# Antibody mutations against a Streptomyces MDMPI C-terminal domain-containing protein

This site on the Streptomyces MDMPI C-terminal domain-containing protein posed a mixed chemical problem: several glutamates and a lysine lay among small hydrophobic patches. Covering such a surface strips water from charged groups, which then need other partners.

Target: MPESGHTWQKAFKGEPIEAAHVRLWTRGRVKHLDAPLIADELFVAVLGSGAEVIEMTLSTAGKRIRLTASGPEPLPLINSHGPGWMLVSGLADRVGLTTDECGLWAQLGTVR

Starting antibody Fv: VH: QVQLVQSGAEVKKPGASVKVSCKASGYTSTYYTIHWVRQAPGQGLEWMGRIAFKFGLTKYAPRLQDRVTMTRDTSTSTVYMELSSLRSEDTAVYYCARSFKISMGYWGQGTTVTVSS VL: DVVMTQSPLSLPVTLGQPASISCKSSQSVQLRTGLNLLNWFQQRPGQSPRRLIYWASSRDSGVPDRFSGSGSGTDFTLKISRVEAEDVGVYYCMQSAHFPYTFGQGTRLEIK

A model of the two together, with the target as the first chain:
Amino acid sequence: MPESGHTWQKAFKGEPIEAAHVRLWTRGRVKHLDAPLIADELFVAVLGSGAEVIEMTLSTAGKRIRLTASGPEPLPLINSHGPGWMLVSGLADRVGLTTDECGLWAQLGTVR
Amino acid sequence: QVQLVQSGAEVKKPGASVKVSCKASGYTSTYYTIHWVRQAPGQGLEWMGRIAFKFGLTKYAPRLQDRVTMTRDTSTSTVYMELSSLRSEDTAVYYCARSFKISMGYWGQGTTVTVSS
Amino acid sequence: DVVMTQSPLSLPVTLGQPASISCKSSQSVQLRTGLNLLNWFQQRPGQSPRRLIYWASSRDSGVPDRFSGSGSGTDFTLKISRVEAEDVGVYYCMQSAHFPYTFGQGTRLEIK
Repeated sequence: MPESGHTWQKAFKGEPIEAAHVRLWTRGRVKHLDAPLIADELFVAVLGSGAEVIEMTLSTAGKRIRLTASGPEPLPLINSHGPGWMLVSGLADRVGLTTDECGLWAQLGTVR
Repeated sequence: QVQLVQSGAEVKKPGASVKVSCKASGYTSTYYTIHWVRQAPGQGLEWMGRIAFKFGLTKYAPRLQDRVTMTRDTSTSTVYMELSSLRSEDTAVYYCARSFKISMGYWGQGTTVTVSS
Repeated sequence: DVVMTQSPLSLPVTLGQPASISCKSSQSVQLRTGLNLLNWFQQRPGQSPRRLIYWASSRDSGVPDRFSGSGSGTDFTLKISRVEAEDVGVYYCMQSAHFPYTFGQGTRLEIK
């Protein structure tokens, strides 16, 4: 039987107060303890680019979770320099840019 | 309360430059964007560009990118728009607008720039 | 550049009657999530522009409920259910899905 998986997407306003909404949106969908913090840091990294809309994607496949934050244009290199990127890189199993370079993603496994 | 207060009116000769300031107050976050929009007399609105305040990242309208520069001063919460090589068709009211919530939620009062020989 | 075409350009209306303004874009302004990055602004005589509608149909804070926006993709409409004297001014649509951001030509609303 195929493993169950879900994908959720939501657009958030590009402003700092929305980070709390991103955390709550994430917490309501997965139980991984680091997921809300990682989602917050991805959102904030894209927010620094000046993005006025940030699309969050959360997908699951078995125990794997992928979080993505995307803006409407390719991210400048400086947007991946924030201290939150260092934190995400340390907490996530894998991280990267989306193929169109408009977003940042992090992949998580099971809670340790 | 968020306010955007712009510098006063300017009169310039063709070939000169103008630098308009826009000071944000009533908000402590550095995660905001200031857009610049101009309106020639009797005409519509033209987007000139924007600056993301946190890292000073800019994006300019292609028609203007050779002549426009946007900068910010983090210590005063002020952004500047400088337009060089002025022509008579640059005569306009110049507005700053802050992306609060989403695009251009708060607007400054406008700065009239007149370019005449 | 994405061309935004408004119609009509001049709109005389009797007080208390409805008004409708069309805005058409030369390219879709709809994101992958289905969100339309189409905005409506009002500029009263002698004043700075004021945002009325964002995301095609979301009313900004303090905007009376007689203003409504609708549409998707390339075709959008701003409606005023009953025009009041304070509604005199020029109305602009603007897309924020593609750089550079572009405005429609404006629609001048007048009381006849």

All structures and binding outcomes here were computed in silico, and none was measured. H: and L: mark the antibody's heavy and light chains, unprefixed residues belong to the target, and numbering is sequential along each chain. Each mutant was built on and compared with the template, the best design so far.

## H:H35W + L:T33Q

H:H35W + L:T33Q was predicted to impair binding severely. H:His35 had hydrogen-bonded to Glu52, and L:Thr33 to Glu55. Larger side chains may not have fitted these polar contacts, but the mutant gave no reliable complex to inspect.

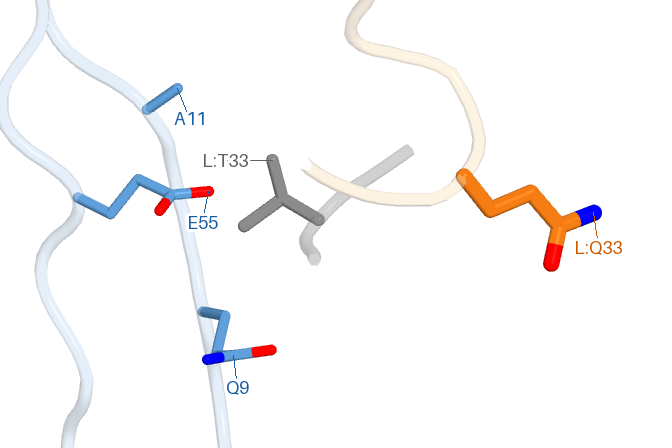
L:T33Q overlaid on the template's pose near Gln9, Ala11 and Glu55, with the old side chain gray, the new one orange and target residues blue. In every panel, a dashed line is a polar contact in that particular model; the description keeps to bonds found in a majority of the models.

## H:Y31S + L:F99Y

Predicted binding was much weaker with H:Y31S + L:F99Y. H:Tyr31 had covered a helical patch of Pro16, Val44, Leu47 and Gly48, while L:Phe99 lay against Glu73. Serine offers little nonpolar surface, though with two changes and no dependable pose, the cause stayed uncertain.

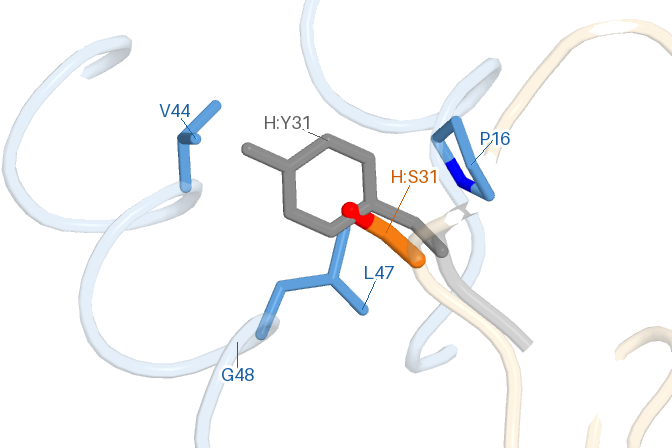
H:Y31S beside Pro16, Val44, Leu47 and Gly48.

## H:K101S + H:I102G

H:K101S + H:I102G, in CDR-H3, was predicted to improve binding greatly and became the template. H:Lys101 had rested against Lys13, bringing like charges together. Serine hydrogen-bonded to that lysine and kept the backbone bond to Glu15. Glycine removed an isoleucine side chain that only grazed the target, and L:Tyr101 gained a hydrogen bond to Glu52. Relief of repulsion and of crowding may both have contributed.

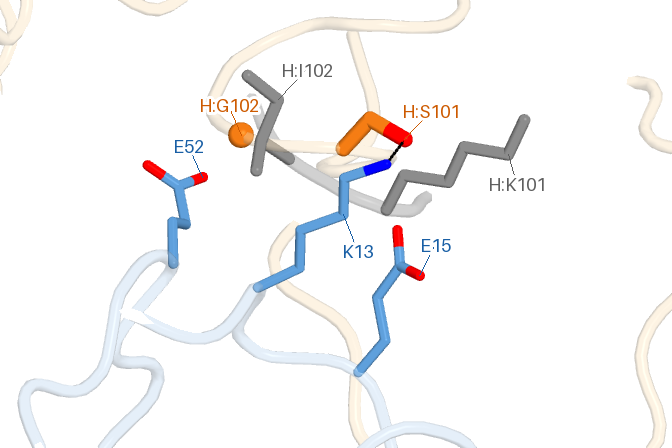
H:K101S + H:I102G with Lys13, Glu15 and Glu52.

## H:T33R + L:L35P

H:T33R + L:L35P was computed to be favorable and was carried forward. In CDR-H1, H:Thr33 had hydrogen-bonded to the Gly50 backbone. Arginine reached the Gly14 backbone and formed a salt bridge with Glu52, a plausible match for these acidic loops. L:Pro35 contacted Ala11 as leucine had, and its contribution could not be separated.

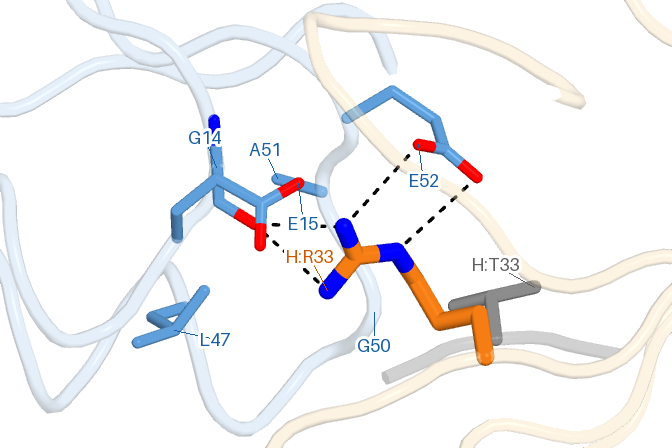
H:T33R among Gly14, Glu15, Gly50, Ala51 and Glu52.

## H:S101H + L:R32L

H:S101H + L:R32L was predicted to be damaging. Histidine kept serine's contacts and hydrogen-bonded to Lys13. In CDR-L1, however, leucine gave up the salt bridge from L:Arg32 to Glu55 and its bonds to the Ser70 and Gly71 backbones, probably the greater cost.

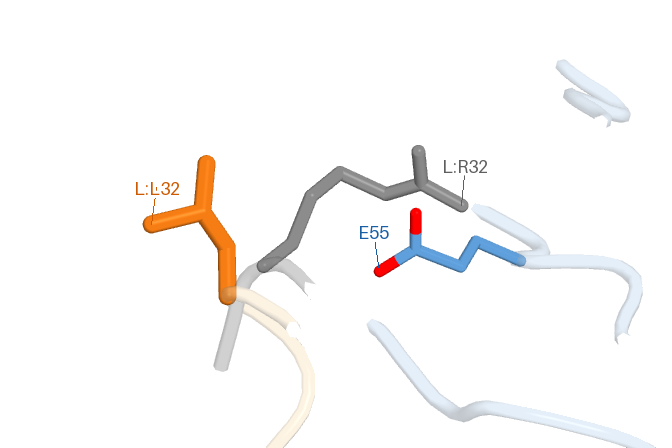
L:R32L near Glu55, with the template overlaid on the mutant's pose.

## H:S103P + L:A97L

With H:S103P + L:A97L, predicted binding was stronger, making this the new template. H:Pro103 nestled against Glu52, which serine had scarcely reached, and its ring may also have stiffened CDR-H3. L:Leu97, like the alanine before it, only brushed Pro72.

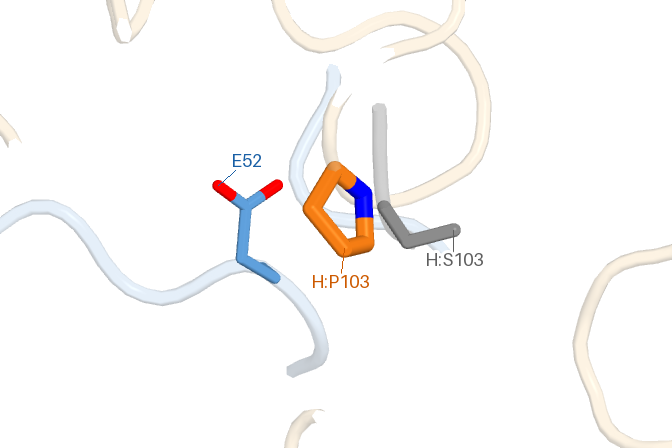
H:S103P next to Glu52.

## H:F100S + H:G102L

H:F100S + H:G102L was computed to be unfavorable. Neither H:Phe100 nor its replacement made much contact with Glu15. H:Leu102 pressed against Lys13, and the hydrogen bond from H:Ser101 to that lysine disappeared, suggesting that bulk disturbed this part of the loop.

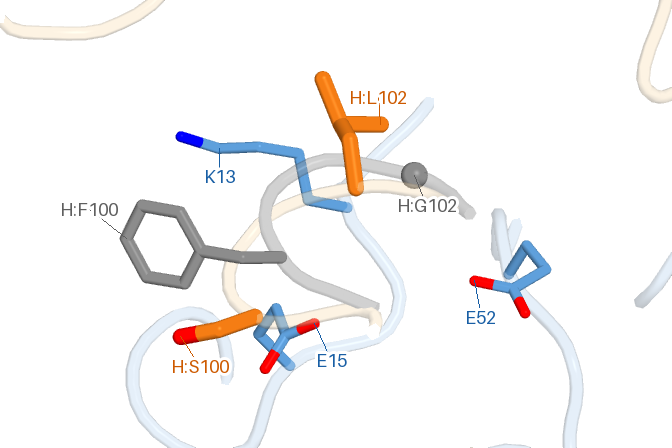
H:F100S + H:G102L with Lys13, Glu15 and Glu52.

## H:L57D + L:L31R

H:L57D + L:L31R was predicted to be highly damaging. H:Leu57 had touched Ser49, while L:Leu31 sat against Val53, Glu55 and Pro72. Burying new charges at these packing positions may have been costly, but no trustworthy pose emerged to show it.

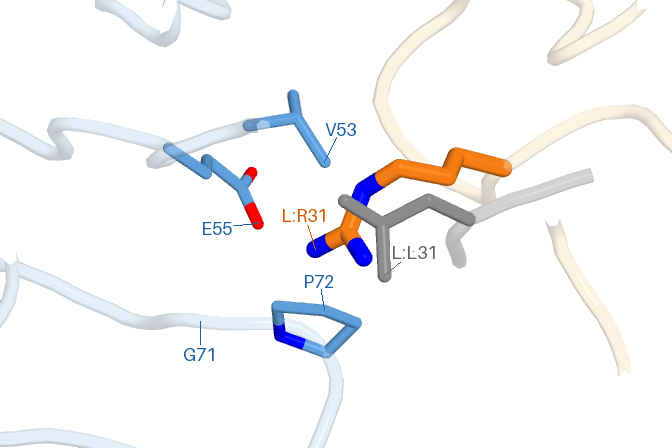
L:L31R with Val53, Glu55, Gly71 and Pro72.

## H:L57D + H:G102L

Predicted binding was far weaker for H:L57D + H:G102L. H:Asp57 contacted Pro76 instead of Ser49, and nearby H:Phe55 lost Ile78. H:Leu102 again met Lys13 as the H:Ser101 bond to it vanished, and H:Arg33 lost a salt bridge to Glu15. Both mutants carrying H:Asp57 fared very poorly, hinting that a carboxylate suited this partly nonpolar surface badly.

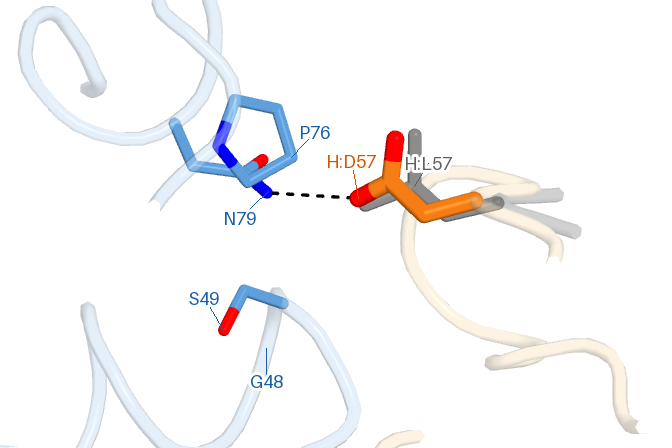
H:L57D near Gly48, Ser49, Pro76 and Asn79.

## L:L31F + L:R32N

L:L31F + L:R32N was predicted to be tolerated, with essentially no change, so the template stayed. Phenylalanine kept leucine's partners and added Gly71, while asparagine replaced the Glu55 salt bridge with a hydrogen bond. A neutral polar partner for Glu55 thus seemed sufficient, at least beside the larger ring.

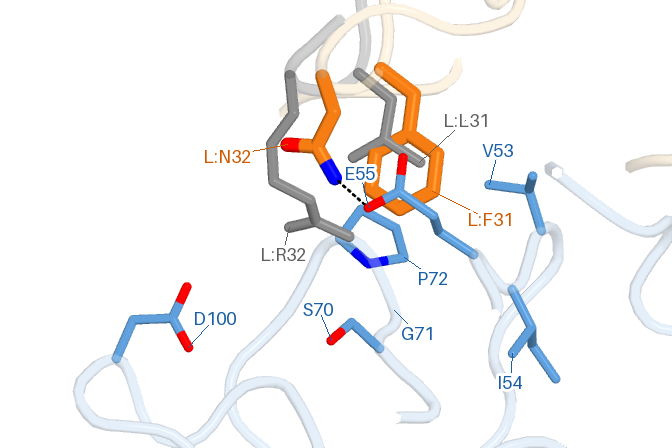
L:L31F + L:R32N with Val53, Glu55, Ser70, Gly71 and Pro72.

## H:R33S + H:F100L

H:R33S + H:F100L was predicted to impair binding. Serine lost the salt bridges from H:Arg33 to Glu15 and Glu52, along with the bond to the Gly14 backbone. H:Leu100 remained as peripheral as phenylalanine, so the missing arginine was the likelier cause.

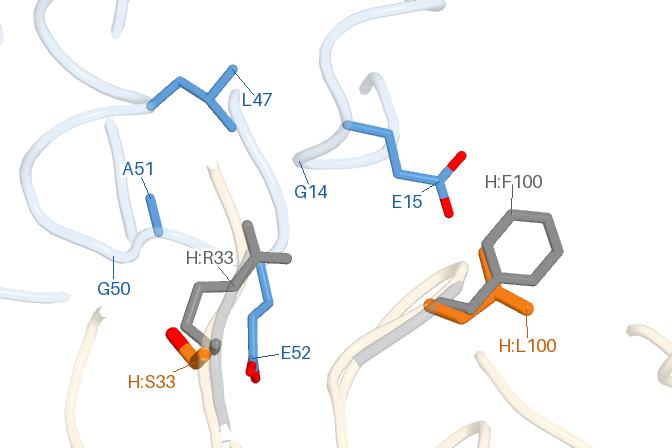
H:R33S + H:F100L around Gly14, Glu15, Gly50 and Glu52.

## H:Y31S + H:P103S

The pair H:Y31S + H:P103S was computed to be unfavorable. H:Ser31 still touched Pro16 and Leu47 but no longer reached Val44 or Gly48, and H:Ser103 largely withdrew from Glu52. Either loss of packing could have mattered.

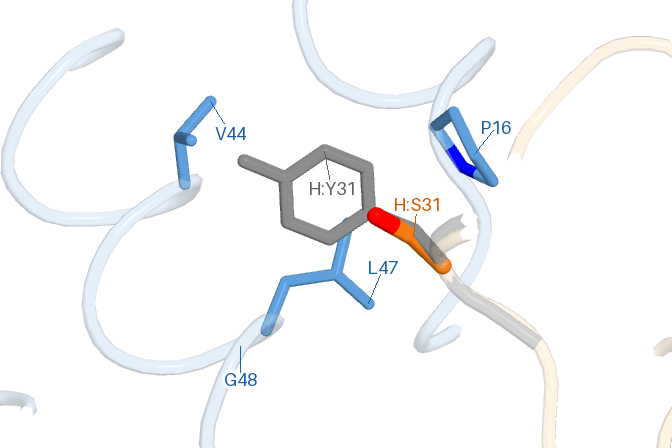
H:Y31S facing Pro16, Val44, Leu47 and Gly48.

## H:Y31S + H:R33T

H:Y31S + H:R33T was predicted to impair binding sharply. H:Ser31 again covered less of the helical patch, while H:Thr33 offered a bond to the Gly50 backbone in place of arginine's salt bridges. Since the previous mutant shared H:Y31S, the larger drop suggested that losing H:Arg33 cost more than losing H:Pro103.

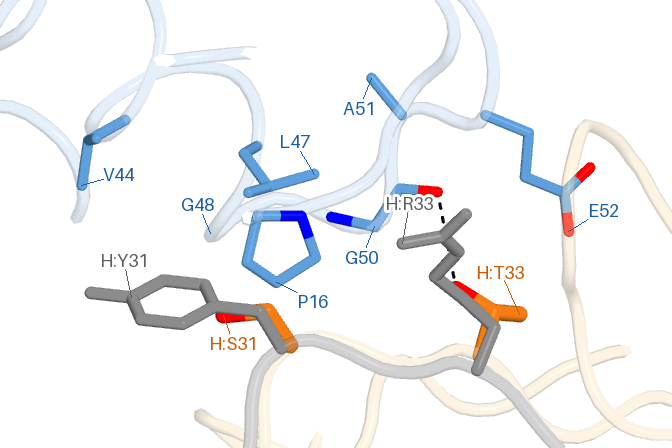
H:Y31S + H:R33T with Pro16, Val44, Leu47, Gly50 and Glu52.

## H:L57Y + H:S99N

Predicted binding was about the same with H:L57Y + H:S99N, and the template was retained. Tyrosine kept Ser49, reached Pro76 and Ile78, and hydrogen-bonded to the Asn79 backbone. H:Asn99 bonded to Glu15 where serine had bonded to Glu52. Meanwhile H:Arg33 lost its Glu15 salt bridge and H:Phe55 lost Ile78, so gains and losses may have cancelled.

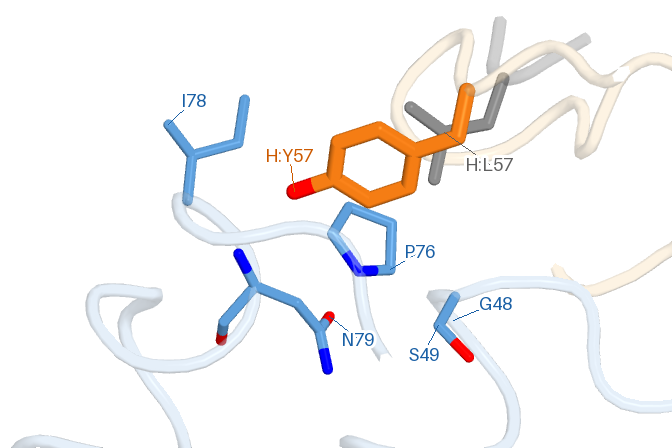
H:L57Y beside Ser49, Pro76, Ile78 and Asn79.

## The final design and what the target wanted

The best design carried H:K101S + H:I102G, H:T33R + L:L35P and H:S103P + L:A97L. Its predicted binding was far stronger than the start's, and its interface was modelled with confidence.

Final Fv: VH: QVQLVQSGAEVKKPGASVKVSCKASGYTSTYYRIHWVRQAPGQGLEWMGRIAFKFGLTKYAPRLQDRVTMTRDTSTSTVYMELSSLRSEDTAVYYCARSFSGPMGYWGQGTTVTVSS VL: DVVMTQSPLSLPVTLGQPASISCKSSQSVQLRTGPNLLNWFQQRPGQSPRRLIYWASSRDSGVPDRFSGSGSGTDFTLKISRVEAEDVGVYYCMQSLHFPYTFGQGTRLEIK

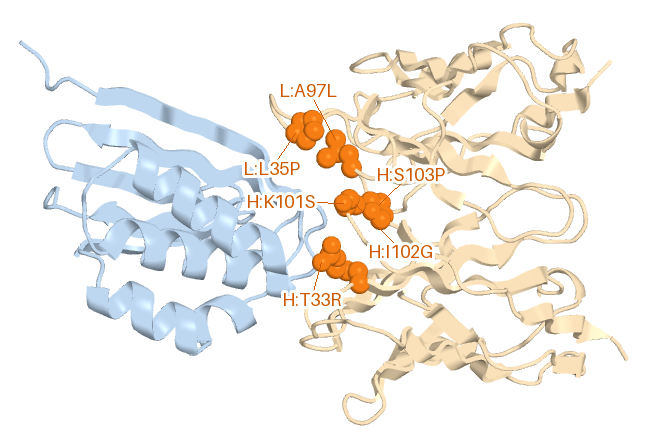
The final complex, with the target pale blue, the antibody pale orange and side chains differing from the start as orange spheres.

Because mutations came in pairs, preferences at single positions remained inferences. The predictions favored polar partners for the glutamates: H:Arg33 spanning Glu15 and Glu52, H:His35 bonding to Glu52, and a hydrogen-bond donor at L:32 for Glu55. In CDR-H3 they favored compact residues, with H:Ser101 and H:Gly102 near Lys13 and H:Pro103 against Glu52. Around these, they favored aromatic or aliphatic packing: H:Tyr31 on the helical patch, leucine or tyrosine at H:57, and leucine or phenylalanine at L:31.

The changes to avoid, by the same predictions, were shortening H:Tyr31 or H:Arg33, placing lysine at H:101, adding bulk at H:35 or H:102, making L:32 nonpolar, and introducing aspartate at H:57 or arginine at L:31.